An arginine on a helix, with a histidine as its neighbor, marks this site on dihydroorotate dehydrogenase from Hyphomicrobiales.

The target's sequence is: MNRQDGTPDPRDPDLVWKIAPRTMWEQAEASGRFDGAPVDLADGFIHFSTASQLRETAARHFSGQSDLLLIAVNGPALGPALKYEPSRGGDLFPHLYGPLPLSAVRAVMPLPLDAQGRHVFPEGVA

The starting design, a 65-residue minibinder, is: SYEAKLKFVLTRIAQLGQMVKNLLHVAETDGDEAEVERMFKSIEKYRAMVMKAVDEFKTGKLSLQ

Predicted starting complex, target first:
């Protein structure tokens, strides 16, 4: 499900989301797949967020960081390697056990900071 | 090349530093003990990976894929 301007609608329950530095994502684009951020490599799976989890993820793990990208991914395209598992606060978070194929990516967009140093999300992100 | 391998290692060291900054932020702002412990475990695992890369660079054994 997309918004009128062609970007994915954050309320689409099929989407899972990744926040990543631009330079890290550009390396993935050059290599043809995303193997994970440092925390993903350490933990053995790629951490994603649902739309409702994004703001807290950004506040806790990306506070004040500039030049970030917000990456929308088609969850069903990832198959059974995508598992929802308990993590922060006991809530279920999407975890991908394997690399992220770029064919599953629905959109890549900037995640800028506002004047107060908080990240600005697309409409529909709770 | 030597420069590419050096950049690879220095980039990983910088990434480890950012993970430490994130943990400090969580600890200063209401992170619960379970979240802090999970972040410590991730840092320790990534530190081990970084130190392996550093050692391989220093001994000439680092291979970039």

Two binder helices face the target's Arg60 and His61 and its helical stretch from Pro38 to Asp43. Every structure and every effect on binding described here is computed, not measured. Each round mutates the baseline, meaning the best design so far.

What happens with tyrosine in place of the binder's Gln18 and valine in place of its Met49? Predicted affinity decreases sharply. In the baseline, Gln18 rests against the target's Gln65 and Met49 against its Leu41, but the variant cannot be placed reliably. The bulky ring, the shorter valine or both could be responsible.

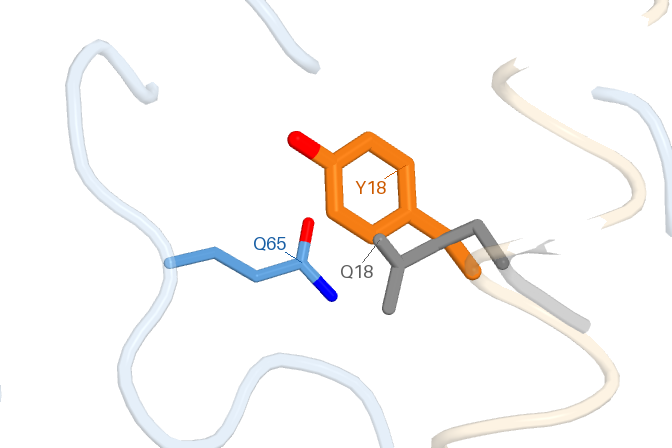
Tyrosine in place of Gln18 near target Gln65, with the old side chain gray, the new one orange and the target blue. Throughout, dashed lines are the polar contacts of just the one model drawn; the text counts only contacts that most of the models share.

How does asparagine in place of the binder's Ser42 fare? It is predicted to diminish binding greatly. Serine hydrogen-bonds to the target's Asp43, and with asparagine no dependable complex emerges. The spot may have room only for a small polar group.

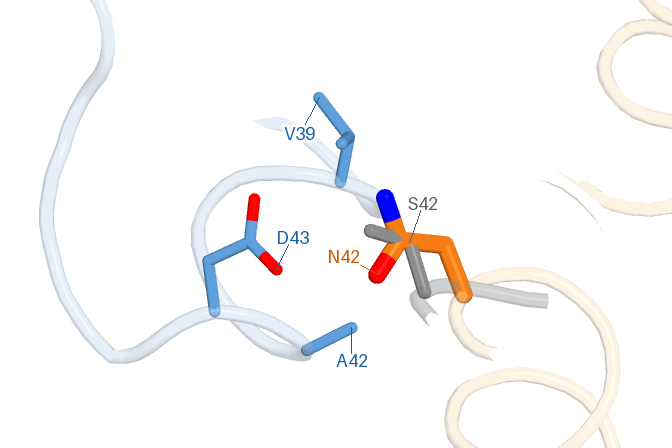
Asparagine in place of Ser42, with target Val39, Ala42 and Asp43.

What about histidine in place of the binder's Phe8? Predicted affinity increases, and this variant becomes the baseline. Neither residue at this first-helix position keeps a steady contact with the target, so the contacts do not explain the gain.

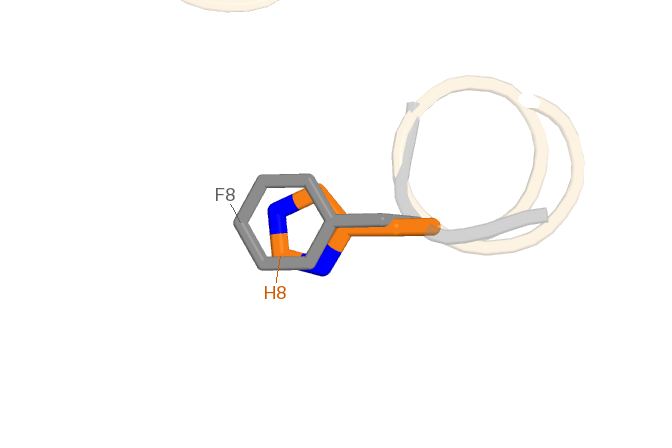
Histidine in place of Phe8, with no target residue near enough to show.

What follows from proline in place of the binder's Val26 and arginine in place of its Lys45? The pair is predicted to diminish binding severely. Val26 ordinarily lies against the target's Arg60 and Lys45 against its Ala42, while the variant's placement is uncertain. Proline may distort the first helix, though this round does not separate the mutations.

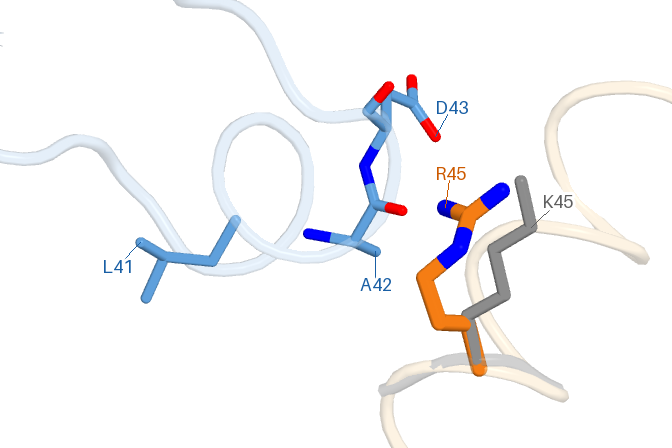
Arginine in place of Lys45, overlaid on the baseline pose, with target Leu41, Ala42 and Asp43.

What does methionine in place of the binder's Gln15 do? Predicted affinity decreases steeply. Glutamine leans from the first helix onto the target's Pro38, and the methionine variant gives no trustworthy arrangement. Losing the polar tip may matter, although that contact alone does not show why.

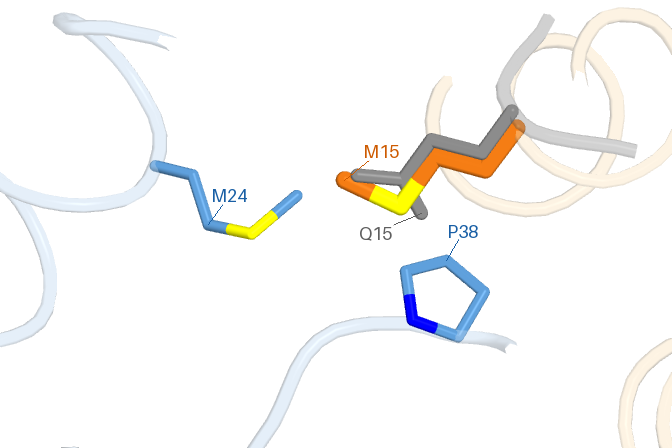
Methionine in place of Gln15, with target Met24 and Pro38.

How does the binder respond to serine in place of both Asp32 and Glu35? There is a large decrease in predicted affinity, and the bound geometry becomes unclear. In the baseline, the loop residue Asp32 only grazes the target's Arg60, while Glu35 in the second helix hydrogen-bonds to the target's His61. Serine is probably too short for that bond, and removing two negative charges near an arginine may also hurt.

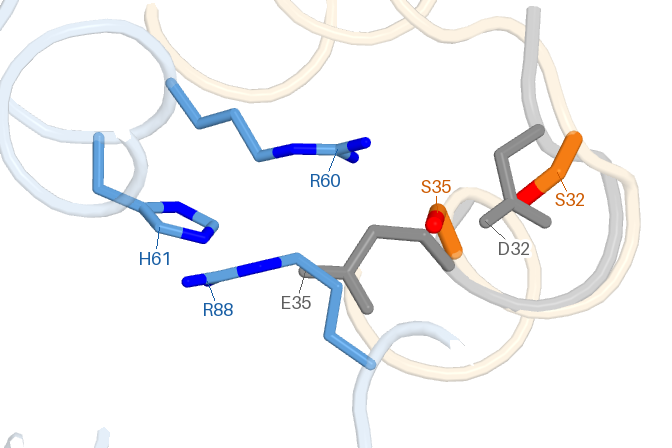
Serine in place of Asp32 and Glu35, overlaid on the baseline pose, with target Arg60, His61 and Arg88.

And histidine in place of the binder's Arg38? This mutation is predicted to boost binding and is carried forward. The arginine merely brushes the target's Ser87, Arg88 and Gly89, whereas histidine hydrogen-bonds to the target's Asp43. The gain plausibly comes from that bond, and perhaps from having less positive charge beside Arg88.

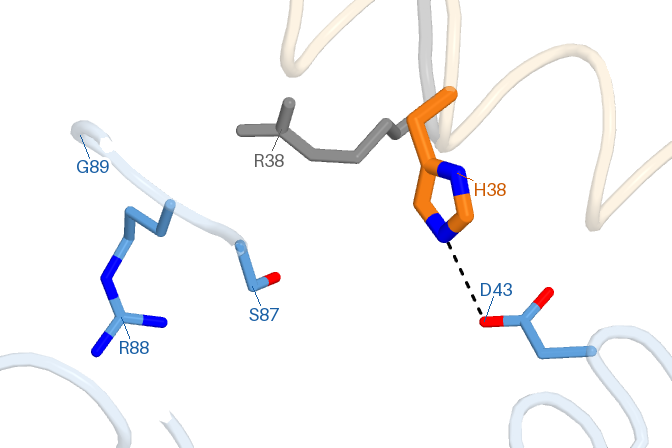
Histidine in place of Arg38, with target Asp43, Ser87, Arg88 and Gly89.

What comes of aspartate in place of the binder's Val26? Predicted affinity decreases greatly. Valine sits against the target's Arg60, and the variant has no reliable fit. Although aspartate can pair with arginine, this result and the proline round suggest a need for nonpolar contact from an intact helix.

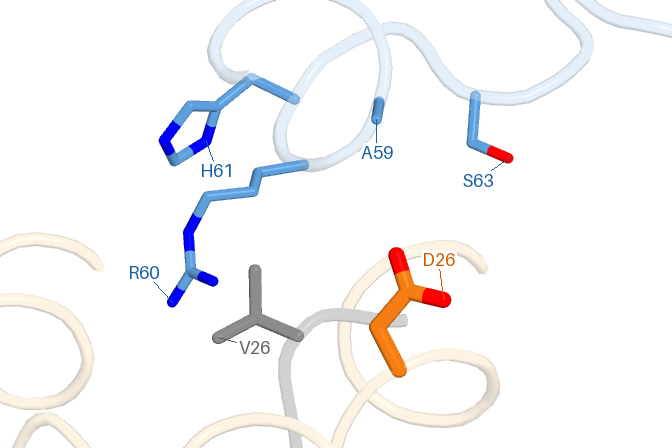
Aspartate in place of Val26, overlaid on the baseline pose, with target Ala59, Arg60, His61 and Ser63.

What is the effect of valine in place of the binder's Ser63? Predicted affinity is essentially unchanged, and the baseline stays. This loop position near the chain's end makes no lasting target contact with either side chain, which probably explains its indifference.

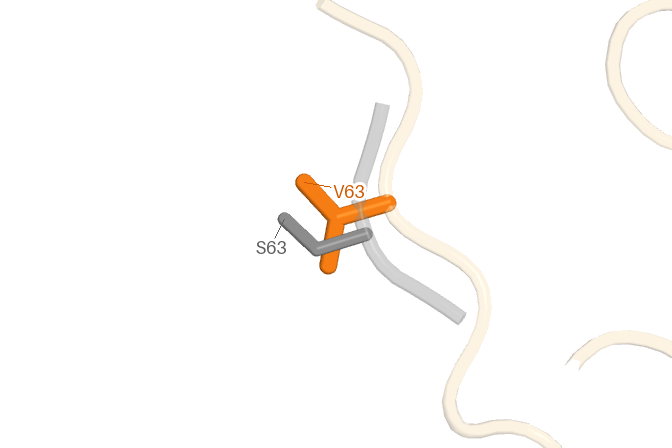
Valine in place of binder Ser63, with no target residue near enough to show.

How do glutamate in place of the binder's Asp32 and leucine in place of its Tyr46 perform? Together they are predicted to diminish binding sharply, leaving no convincing complex. Asp32 only skims the target's Arg60, while Tyr46 presses on the target's Pro38. Aromatic rings pack well against proline, so losing tyrosine is a plausible cause, though it is not tested alone.

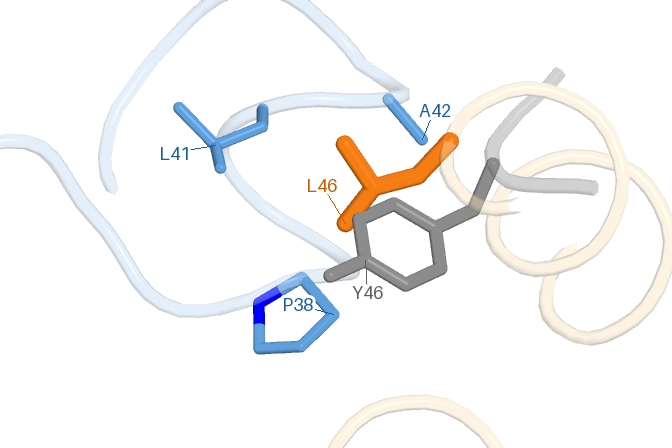
Leucine in place of Tyr46, overlaid on the baseline pose, with target Pro38, Leu41 and Ala42.

What if the binder has asparagine in place of Gln15 and tyrosine in place of Glu35? Predicted affinity decreases by a wide margin, and the variant's position is unresolved. In the baseline, Gln15 meets the target's Pro38, and Glu35 engages three target residues: Arg60 by a salt bridge, His61 by a hydrogen bond and Arg88 by packing. Tyrosine cannot supply the charge, and the shorter asparagine may add to the loss.

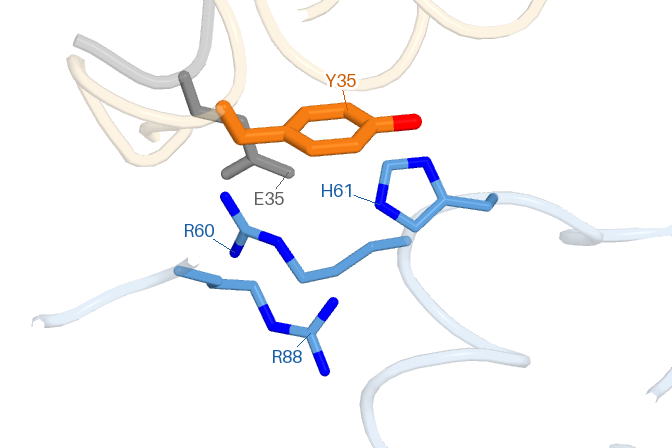
Tyrosine in place of Glu35, overlaid on the baseline pose, with target Arg60, His61 and Arg88.

What about lysine in place of the binder's Glu35? It is predicted to diminish binding drastically. The salt bridge partner of the target's Arg60 is gone, and no credible pose results. A positive charge is likely repelled by the target's Arg60 and Arg88, and the serine and tyrosine rounds also fit a need for an acid here.

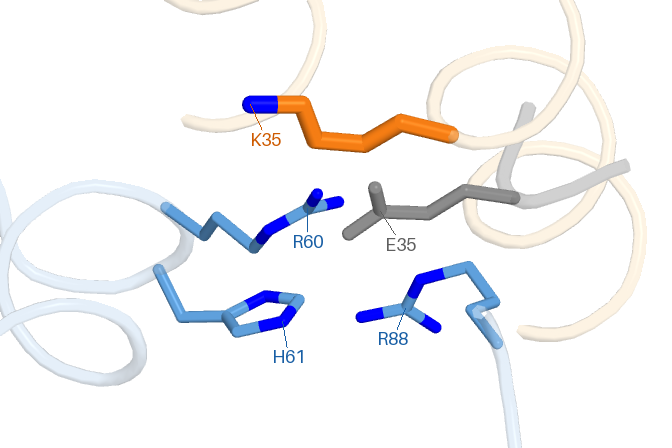
Lysine in place of Glu35, with target Arg60, His61 and Arg88.

What happens with glutamate in place of the binder's Gln15 and arginine in place of its Lys45? Predicted affinity increases, and both mutations join the baseline. Glu15 keeps the contact with the target's Pro38 and, unlike methionine or asparagine, preserves both glutamine's length and a polar tip. Arg45 still touches the target's Ala42, adding a hydrogen bond to its backbone and a salt bridge with the target's Asp43. Those bonds may explain the gain, but neither mutation is isolated. Arginine's presence here also points to proline as the likelier problem in their shared round.

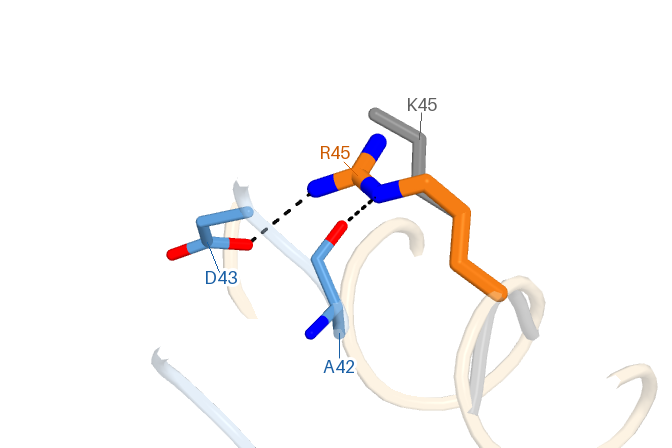
Arginine in place of Lys45, with target Ala42 and Asp43.

How does aspartate in place of the binder's Val26 fare on this baseline? Again, predicted affinity decreases greatly. The valine that lies against the target's Arg60 is lost and the complex is poorly defined, so the latest mutations apparently do not compensate.

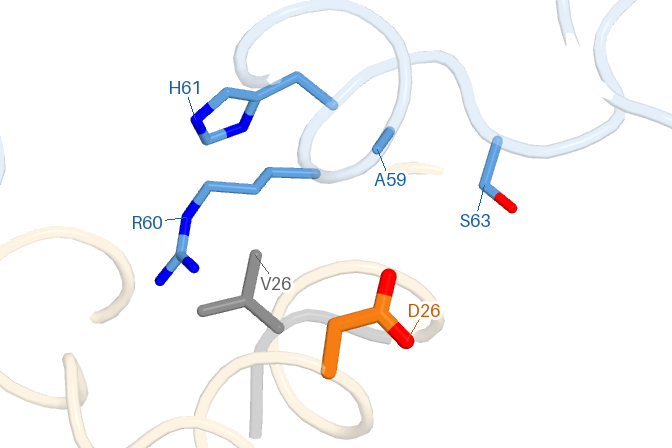
Aspartate in place of Val26, overlaid on the baseline pose, with target Ala59, Arg60, His61 and Ser63.

What does tyrosine in place of the binder's Met49 do? The mutation is predicted to diminish binding. Methionine reaches from the second helix to the target's Leu41, whereas tyrosine holds no consistent contact. A flexible nonpolar chain seems to suit this spot better than a rigid ring, or possibly the short valine tried earlier.

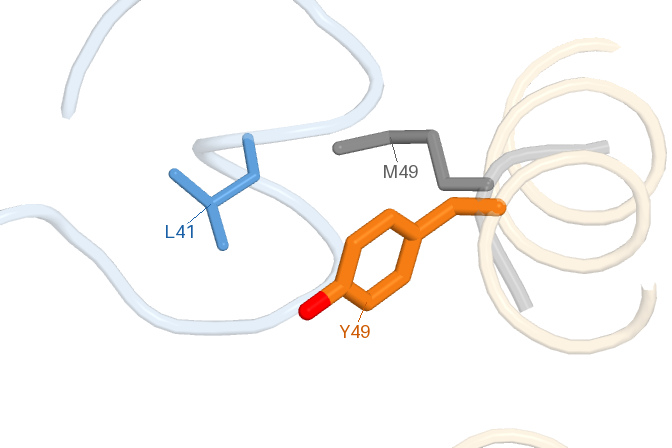
Tyrosine in place of Met49, with target Leu41.

What results from glycine in place of the binder's Glu15 and valine in place of its Asp30? Predicted affinity decreases. Glycine hardly reaches the target's Pro38, while the loop valine settles against the target's Arg60, which aspartate only grazes. Elsewhere, binder Glu35 gains packing with target Arg60, and binder Tyr46 with target Leu41 and Ala42, but binder Gln18 loses target Gln65. The lost contacts and glycine's tendency to loosen helices may outweigh the additions, though the two mutations cannot be judged separately.

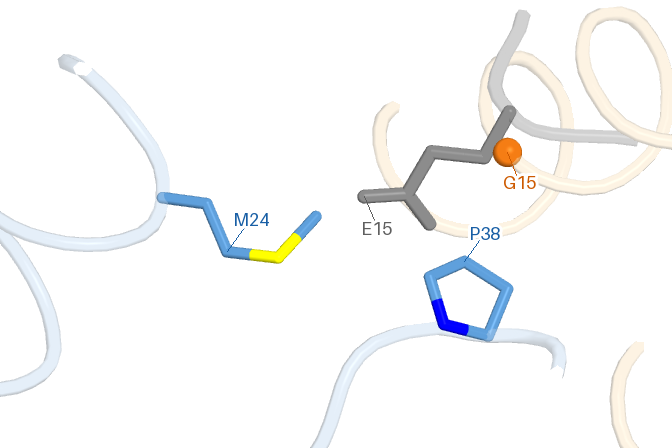
Glycine in place of Glu15, with target Met24 and Pro38.

How does asparagine in place of the binder's Gln18 perform? It is predicted to diminish binding. Glutamine lies against the target's Gln65, which asparagine scarcely touches. Both carry an amide, so being one carbon shorter is the likely drawback.

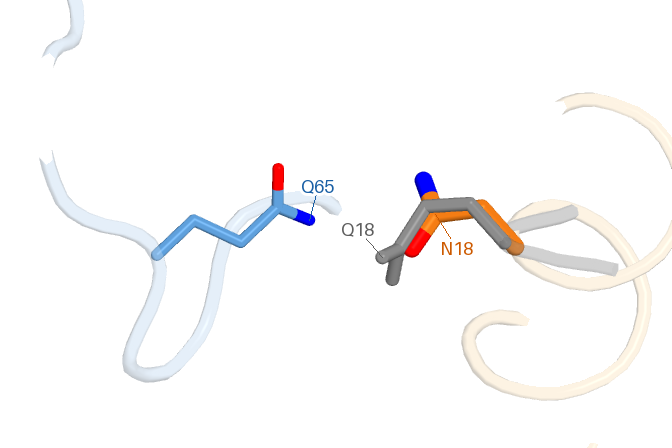
Asparagine in place of Gln18, with target Gln65.

Which design ranks highest overall? It has histidine in place of both Phe8 and Arg38, glutamate in place of Gln15 and arginine in place of Lys45. Its predicted affinity is far above that of the start, and its interface is modelled with confidence.

Its sequence is: SYEAKLKHVLTRIAELGQMVKNLLHVAETDGDEAEVEHMFKSIERYRAMVMKAVDEFKTGKLSLQ

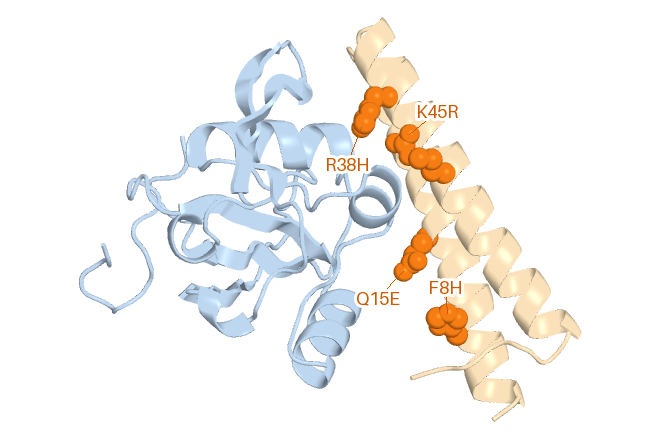
The whole final complex, with the target pale blue, the binder pale orange and side chains that differ from the start as orange spheres.

What does this target want from a binder? Around the target's Arg60, the predictions favor an acid at binder position 35 and a small nonpolar side chain at 26. Around the target's Asp43, they favor hydrogen-bond donors: the binder's His38, small Ser42 and positively charged Arg45. The target's Pro38 is best met by a long polar side chain at binder position 15 and probably an aromatic ring at 46, its Leu41 by a flexible methionine at 49, and its Gln65 by glutamine at 18. Histidine is favored at binder position 8 without an evident contact.

The binder's Met19, Asn22, His25 and Met39 also carry the modelled interface, with Asn22 and His25 hydrogen-bonding to the target's backbone, but no round varies them. In the binder, the predictions argue against removing or reversing the charge at 35, placing aspartate or proline at 26, enlarging 42, shortening 15 or 18, and putting methionine at 15 or tyrosine at 49.